# Side-chain changes in a minibinder against a bacterial phosphatase

The target was a phosphatase from Gammaproteobacteria, possibly a single domain of a larger protein.

Target sequence: MKTTFVAALLSLWAMSSPSLGDVVHPDGNGLSLLNRIDYSPSLTTAGQPTEAELPLIASAGFDRVIFLAFTNHPKAVAHEDGIVRDQGLQFIHIPVEWESPSPADFAAFAAVMQTFGSGRTLVHCEVNFRASVFGFLYQVLYEGADVDEAMSLMQSIWVPNDTWEAFIVRVMSDRGIDYPAL

The binder was a 68-residue miniprotein with three helices.

Starting sequence: MKKLNSEDEMEFRQVYQELNRFVVSLGRAGIIDLRTYRKILRAIKKFMKDYVENVLGPGNEKLLDHFK

This is the structural model for those sequences.
Amino acid sequence: MKTTFVAALLSLWAMSSPSLGDVVHPDGNGLSLLNRIDYSPSLTTAGQPTEAELPLIASAGFDRVIFLAFTNHPKAVAHEDGIVRDQGLQFIHIPVEWESPSPADFAAFAAVMQTFGSGRTLVHCEVNFRASVFGFLYQVLYEGADVDEAMSLMQSIWVPNDTWEAFIVRVMSDRGIDYPAL
Amino acid sequence: MKKLNSEDEMEFRQVYQELNRFVVSLGRAGIIDLRTYRKILRAIKKFMKDYVENVLGPGNEKLLDHFK
């Protein structure tokens, strides 16, 4: 039963649930990217791009990459920074601790985003848990996005755990904005 | 009870994300309202937490942390 909980759960639901067919579609610009969210035309969050995907980031229409995890994670690609920069793109690494994200981490992220100006940013981590939260916060706090709409996009990836919810609440509260209770 | 390896942990998280996408799709299509949306998402998270605690058991504390 190796596969196991995942395969059994999906099989059970497929047999008893109506088919809605809403696999979040692959992006029309040629990169599917793990657990991808398009928060806006200028901001995409995702998990780790594969070794095959990294050389294609510029041709997919991205102008820069922000990496929020650590270079030792299980799916990390060696020399990702070089692969991205060889395409003429900016690569920024802001390592965010899984167990202790801080308002300073988001402040650094926001400062980088504000400095880029126009263009398309890919923000990624391991599986889009960190990046989805940072994308949500940026859209709400800096782009004036509707909180419930941005939250539905983040929640397509996960409902944040206690640590990450506290982080969201703290960052939003510092800007005078309430996070809706789930 | 079984401690998951890192590949199986990633699959477990992927199933969680697929369940959430399904519920969000129902909400975006107007099939379910915000109150129903919130109830279902809470139930999915609780189910995943309970599964890790009661079916997988000890040795999966990192995975459990995703659902607290």

The site combined a helical stretch of the target, from D148 to I157, with the loop from W158 to D162. Around these lay the target's F129 and loop residues including N35, K75, W98 and L182. All structures and binding outcomes described here came from computation, not measurement. Each step was compared with the baseline, the best design up to that point.

## Step 1: F to M at position 22

Changing F to M at position 22, in the binder's first helix, had a neutral influence on predicted binding. F22 had no consistent target contact, whereas the flexible methionine reached the target's W13. Meanwhile, binder Q17 lost its packing against target N35 and F129 and its hydrogen bond to the V127 backbone. The gain and losses may have cancelled, and the starting design remained the baseline.

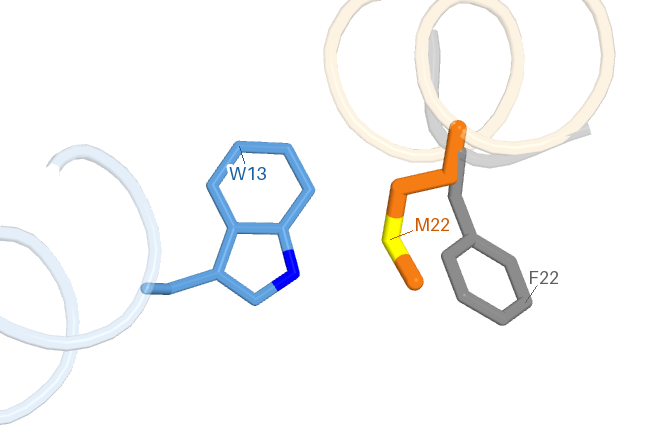
F to M at position 22 near target W13, with the old binder laid onto the new pose, the old side chain in gray, the new in orange and the target in blue. Throughout, dashed lines are the polar contacts of just the one model drawn; the discussion ignores those that don't recur across predictions.

## Step 2: Y to R at position 16 and L to Q at position 19

Together, Y to R at position 16 and L to Q at position 19 made the design bind far worse in the prediction. On the first helix, Y16 had rested against target W158 and hydrogen-bonded to the V159 backbone, while L19 had no regular partner on the target. The variant could not be placed reliably. Lost aromatic packing or a destabilized binder could explain this, but neither mutation was tested alone. Both were dropped.

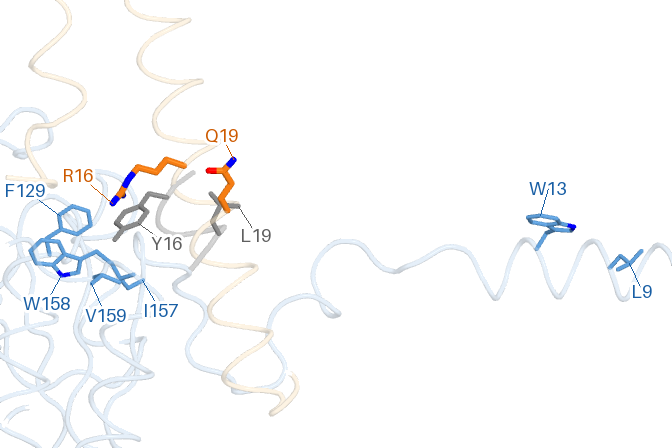
Y to R at position 16 and L to Q at position 19, with target residues including F129, W158 and V159.

## Step 3: F to V at position 12 and K to Y at position 45

With F to V at position 12 and K to Y at position 45 installed, the design was predicted to be a far inferior binder. K45, on the second helix, had lain against target V159 and hydrogen-bonded to the P160 backbone. F12, on the first, had no lasting target contact. No trustworthy complex emerged. A rigid ring may have fitted poorly in place of lysine, or the smaller valine may have loosened the fold. The baseline stood.

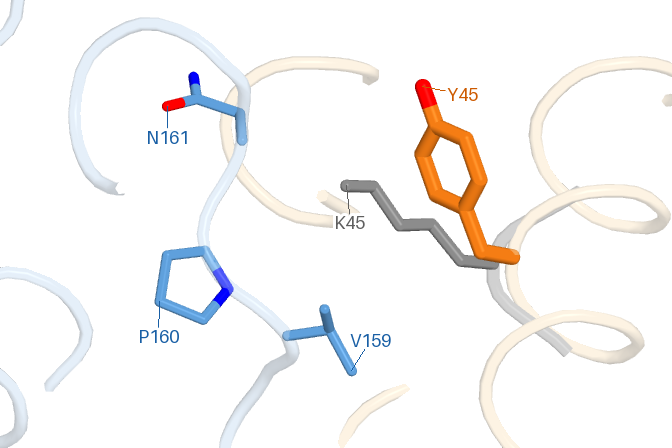
K to Y at position 45, overlaid on the earlier pose beside target V159, P160 and N161.

## Step 4: Y to N at position 37 and R to V at position 38

In the second helix, Y to N at position 37 with R to V at position 38 strongly disfavored modelled binding. Y37 had only grazed target S152 and Q155, and R38 had packed against target L182. The variant's position on the target was uncertain, so it is only an inference that the shorter side chains failed to span the gap. Neither was kept.

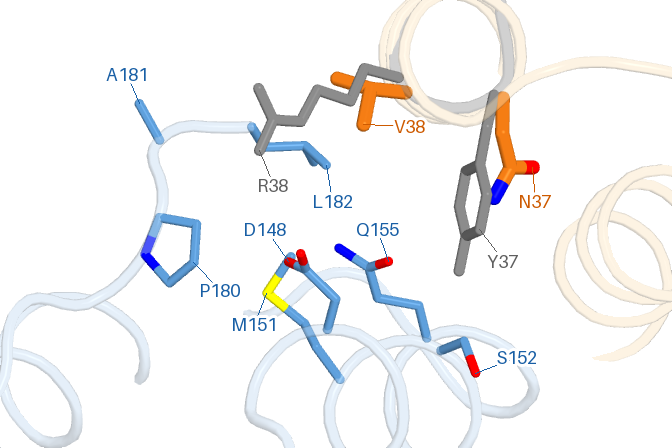
Y to N at position 37 and R to V at position 38, overlaid on the earlier pose near target D148, S152, Q155 and L182.

## Step 5: S to Y at position 6

Mutating S to Y at position 6 made the design bind far better, as computed. The serine, early in the first helix, had made no sustained contact. Tyrosine packed against the target's loop residues P74 and K75 and hydrogen-bonded to its E126. Elsewhere, binder L34 and R38 picked up contacts with target D148, while binder M10 lost target K75 and binder Q17 lost target V127 and F129. The longer side chain probably helped by reaching a loop that serine could not. This became the baseline.

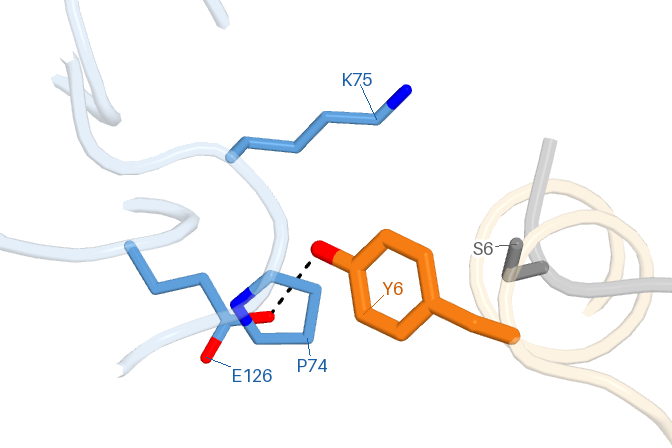
S to Y at position 6, with target P74, K75 and E126.

## Step 6: Y to E at position 37

With Y to E at position 37, the design was expected to be a superior binder. Where tyrosine had merely brushed target S152 and Q155, glutamate formed a hydrogen bond to S152. Binder R21 also gained a bond to the target's N35 backbone. In exchange, binder V24 lost its packing on target Q155, and binder R28 and R38 lost bonds to target S152 and D148, respectively. A carboxylate plausibly suited the serine hydroxyl better than a bulky ring did. The mutation was carried forward.

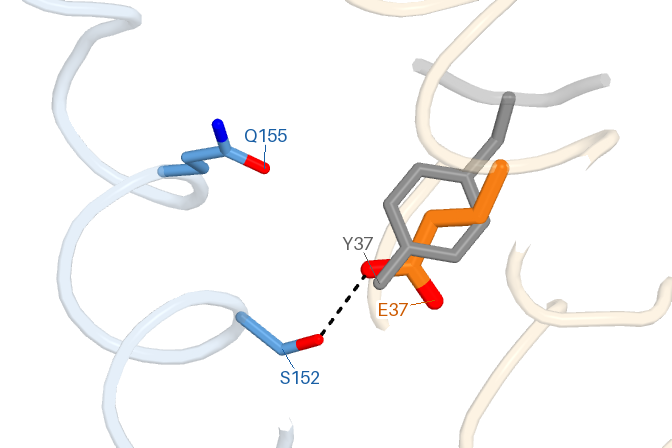
Y to E at position 37, with target S152 and Q155.

## Step 7: S to A at position 25 and D to S at position 65

Combining S to A at position 25 with D to S at position 65 had a neutral effect on predicted binding. In the first helix, alanine kept only a trace of serine's contact with target L20. In the third, S65 preserved the hydrogen bond to target W98 and the bond from its own backbone to target N161, but lacked aspartate's side-chain bond to N161. The salt bridge from binder R13 to target E126 and the bond from binder Q14 to target N35 also disappeared, apparently at little cost. The pair was not adopted.

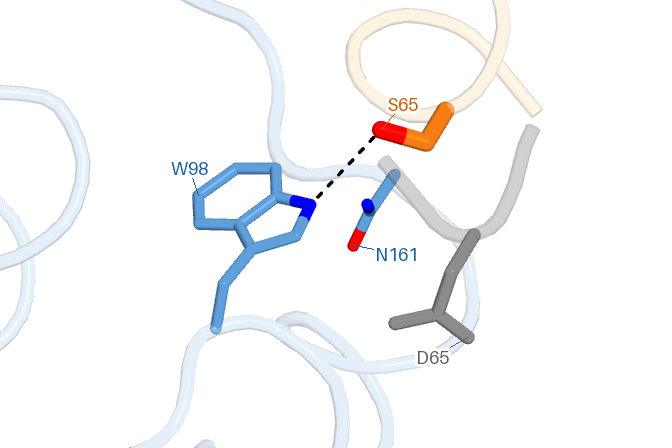
D to S at position 65, with target W98 and N161.

## Step 8: D to E at position 8

After mutation of D to E at position 8, the design bound no differently in the model. Neither acid engaged the target from this first-helix position, and the charge was unchanged. Binder R13 and Q14 again lost their polar links to target E126 and N35, suggesting that these were marginal. D8 stayed.

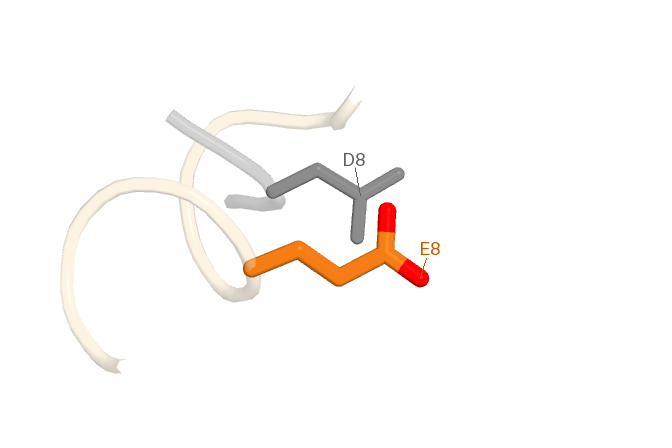
D to E at position 8, with no target residue near enough to draw.

## Step 9: D to S at position 65

With D to S at position 65 alone, the design was predicted to be an equivalent binder. Serine again bonded to target W98 and, through its backbone, to target N161, while binder Q14 lost its bond to target N35. A small polar residue seemed sufficient here, with no evident need for negative charge. The baseline retained D65.

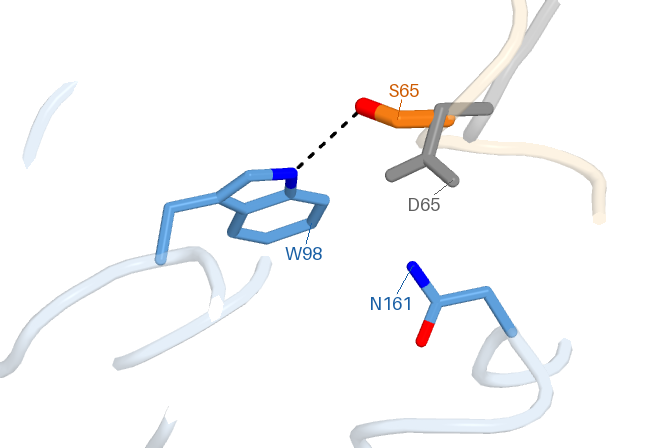
D to S at position 65 as a single mutation, beside target W98 and N161.

## Step 10: K to L at position 68

At the binder's C terminus, K to L at position 68 strongly disfavored computed binding. K68 had shared a backbone-to-backbone hydrogen bond with target D162, whereas leucine only skimmed target N161. Binder D65 lost its bond to target W98, and farther away binder E7 and Q17 lost contacts with target K75 and N35. New contacts from binder K45, H66 and F67 to target V159, N161 and F129, respectively, did not compensate.

Leucine has the same backbone groups as lysine, so the effect was probably indirect. A hydrophobic end may have repositioned the tail, or lysine's charge may have mattered near the acidic D162. The mutation was discarded.

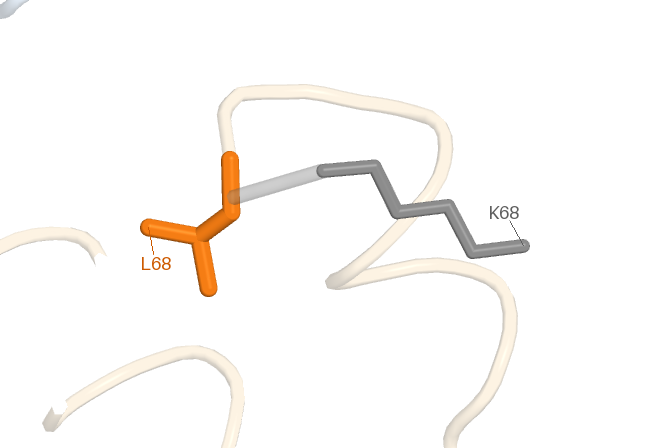
K to L at position 68, with the old binder laid onto the new pose and no target residue close enough to show.

## Step 11: R to L at position 13 and Q to V at position 17

The pairing of R to L at position 13 and Q to V at position 17 made the design bind better in the prediction. These residues sat about a turn apart on the first helix. L13 gave up arginine's salt bridge to target E126 but still packed against F129, and V17 kept glutamine's contacts with target N35 and I157. Binder N20 switched its hydrogen bond from the backbone of target Q155 to that of I157. Nonpolar side chains were probably cheaper to bury against F129 and I157, although neither mutation could be credited individually. Both entered the baseline.

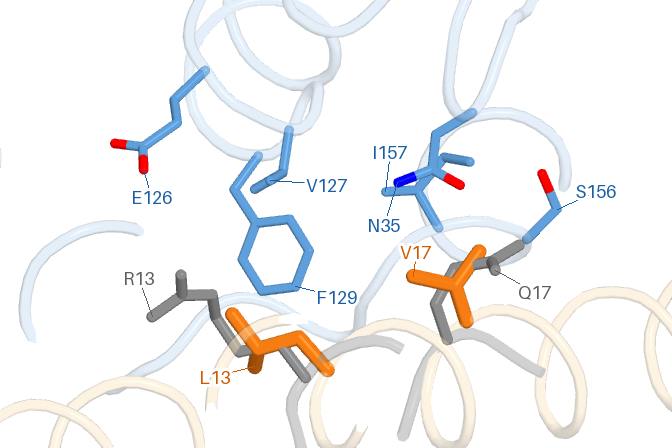
R to L at position 13 and Q to V at position 17, with target residues including N35, E126, F129 and I157.

## Step 12: N to V at position 20 and Y to D at position 51

Carrying N to V at position 20 and Y to D at position 51, the design was modelled as a far inferior binder. N20 had packed against target S156 and bonded to the I157 backbone, a bond that valine's side chain cannot make. Y51, on the second helix, had no persistent target contact, so a charge there may instead have disturbed the fold. Without a dependable structure or separate mutations, the cause remained open. Neither was retained.

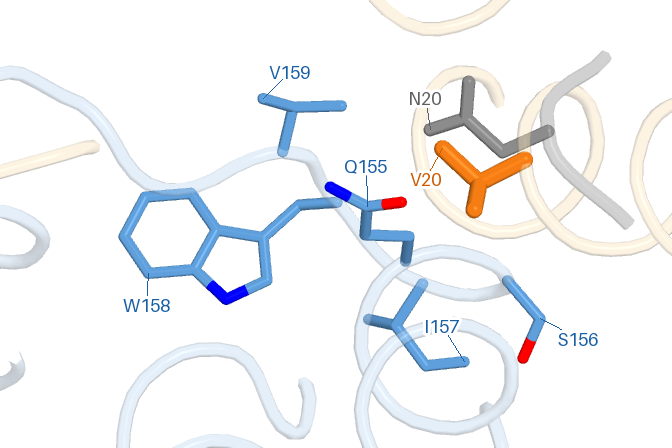
N to V at position 20, overlaid on the earlier pose beside target Q155 through V159.

## Step 13: Y to W at position 6

Within the binding region, Y to W at position 6 had a neutral influence on expected binding. Tryptophan still lay against target P74 and K75 but lost tyrosine's packing and hydrogen bond with E126. This suggested that reaching the P74 loop mattered more than engaging E126. Y6 remained.

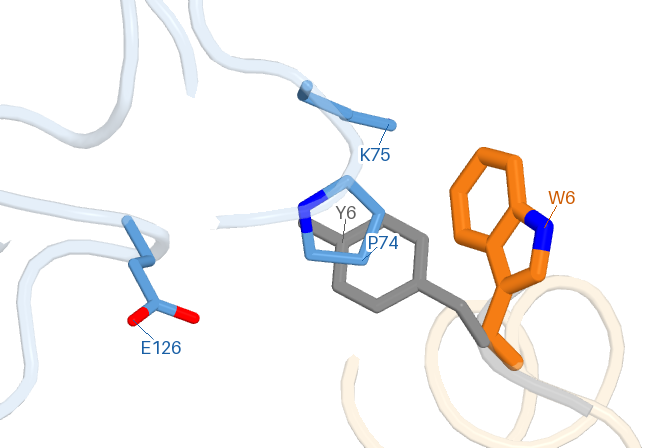
Y to W at position 6, with target P74, K75 and E126.

## Step 14: Q to R at position 14

Changing Q to R at position 14 left the design binding no differently, as computed. Glutamine had hydrogen-bonded from the first helix to target N35, and arginine found no stable partner. That bond again appeared dispensable, and the baseline was unchanged.

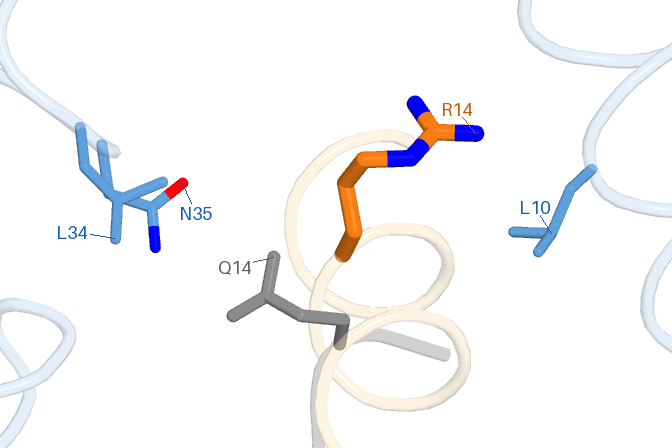
Q to R at position 14, with target L10, L34 and N35.

## Step 15: Y to E at position 6 and E to D at position 7

With Y to E at position 6 and E to D at position 7 installed, the prediction was for an equivalent binder. E6 kept contact with target P74 but not K75 or E126, while D7 preserved the salt bridge that E7 had made with K75. At least alongside D7, position 6 did not appear to need a ring. Contact with P74 was what tyrosine, tryptophan and glutamate shared and serine lacked. The pair was not carried forward.

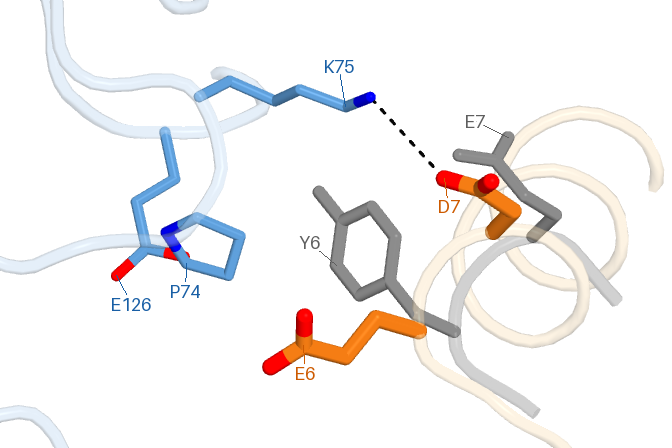
Y to E at position 6 and E to D at position 7, with target P74, K75 and E126.

## Step 16: L to V at position 13

At the interface, L to V at position 13 was neutral for modelled binding. Valine packed against target F129 as leucine had, although binder Y6 lost its packing on target E126. Either aliphatic side chain seemed adequate against the phenyl ring, and L13 stayed.

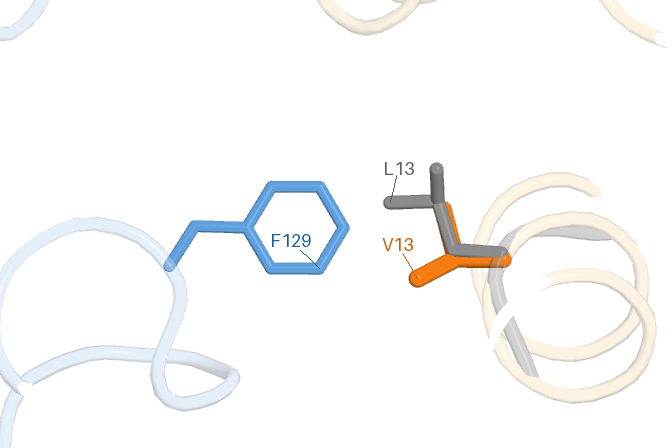
L to V at position 13, with target F129.

## The resulting design

The best design combined S to Y at position 6, R to L at position 13, Q to V at position 17 and Y to E at position 37. It was predicted to bind far better than the start, and its interface was modelled with confidence.

Final sequence: MKKLNYEDEMEFLQVYVELNRFVVSLGRAGIIDLRTERKILRAIKKFMKDYVENVLGPGNEKLLDHFK

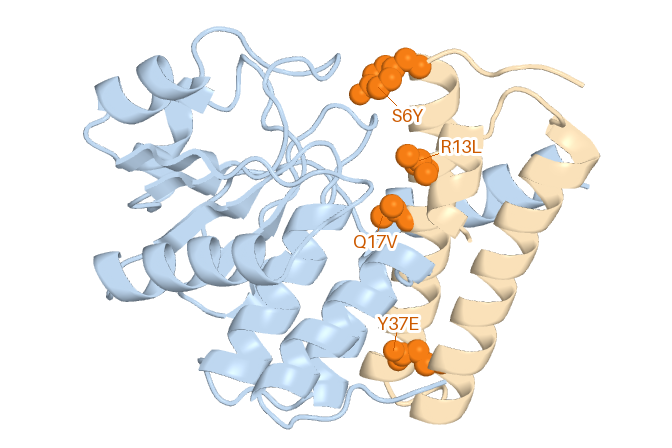
The whole final complex, with the target in pale blue, the binder in pale orange and side chains that differ from the start as orange spheres.

## What the target wanted from a binder

On the binder's first helix, the predictions favored a side chain at position 6 long enough to reach target P74, and aliphatic residues at 13 and 17 against target F129 and I157. On the second, they favored glutamate at 37, bonding to target S152. On the third, either aspartate or serine at 65 served target W98. Positions 8, 14, 22 and 25 tolerated the mutations tried.

The predictions also favored keeping the binder's aromatic Y16 against target W158, its polar N20 and K45 against the target backbone, and its long, basic R38 beside target D148 and L182. That evidence was less direct, because each was changed only with another residue. For the same reason, binder F12, L19 and Y51 merited caution despite lacking steady target contacts. The clearest single mutation to avoid was K to L at position 68, where predicted binding was much stronger with lysine and its backbone bond to target D162.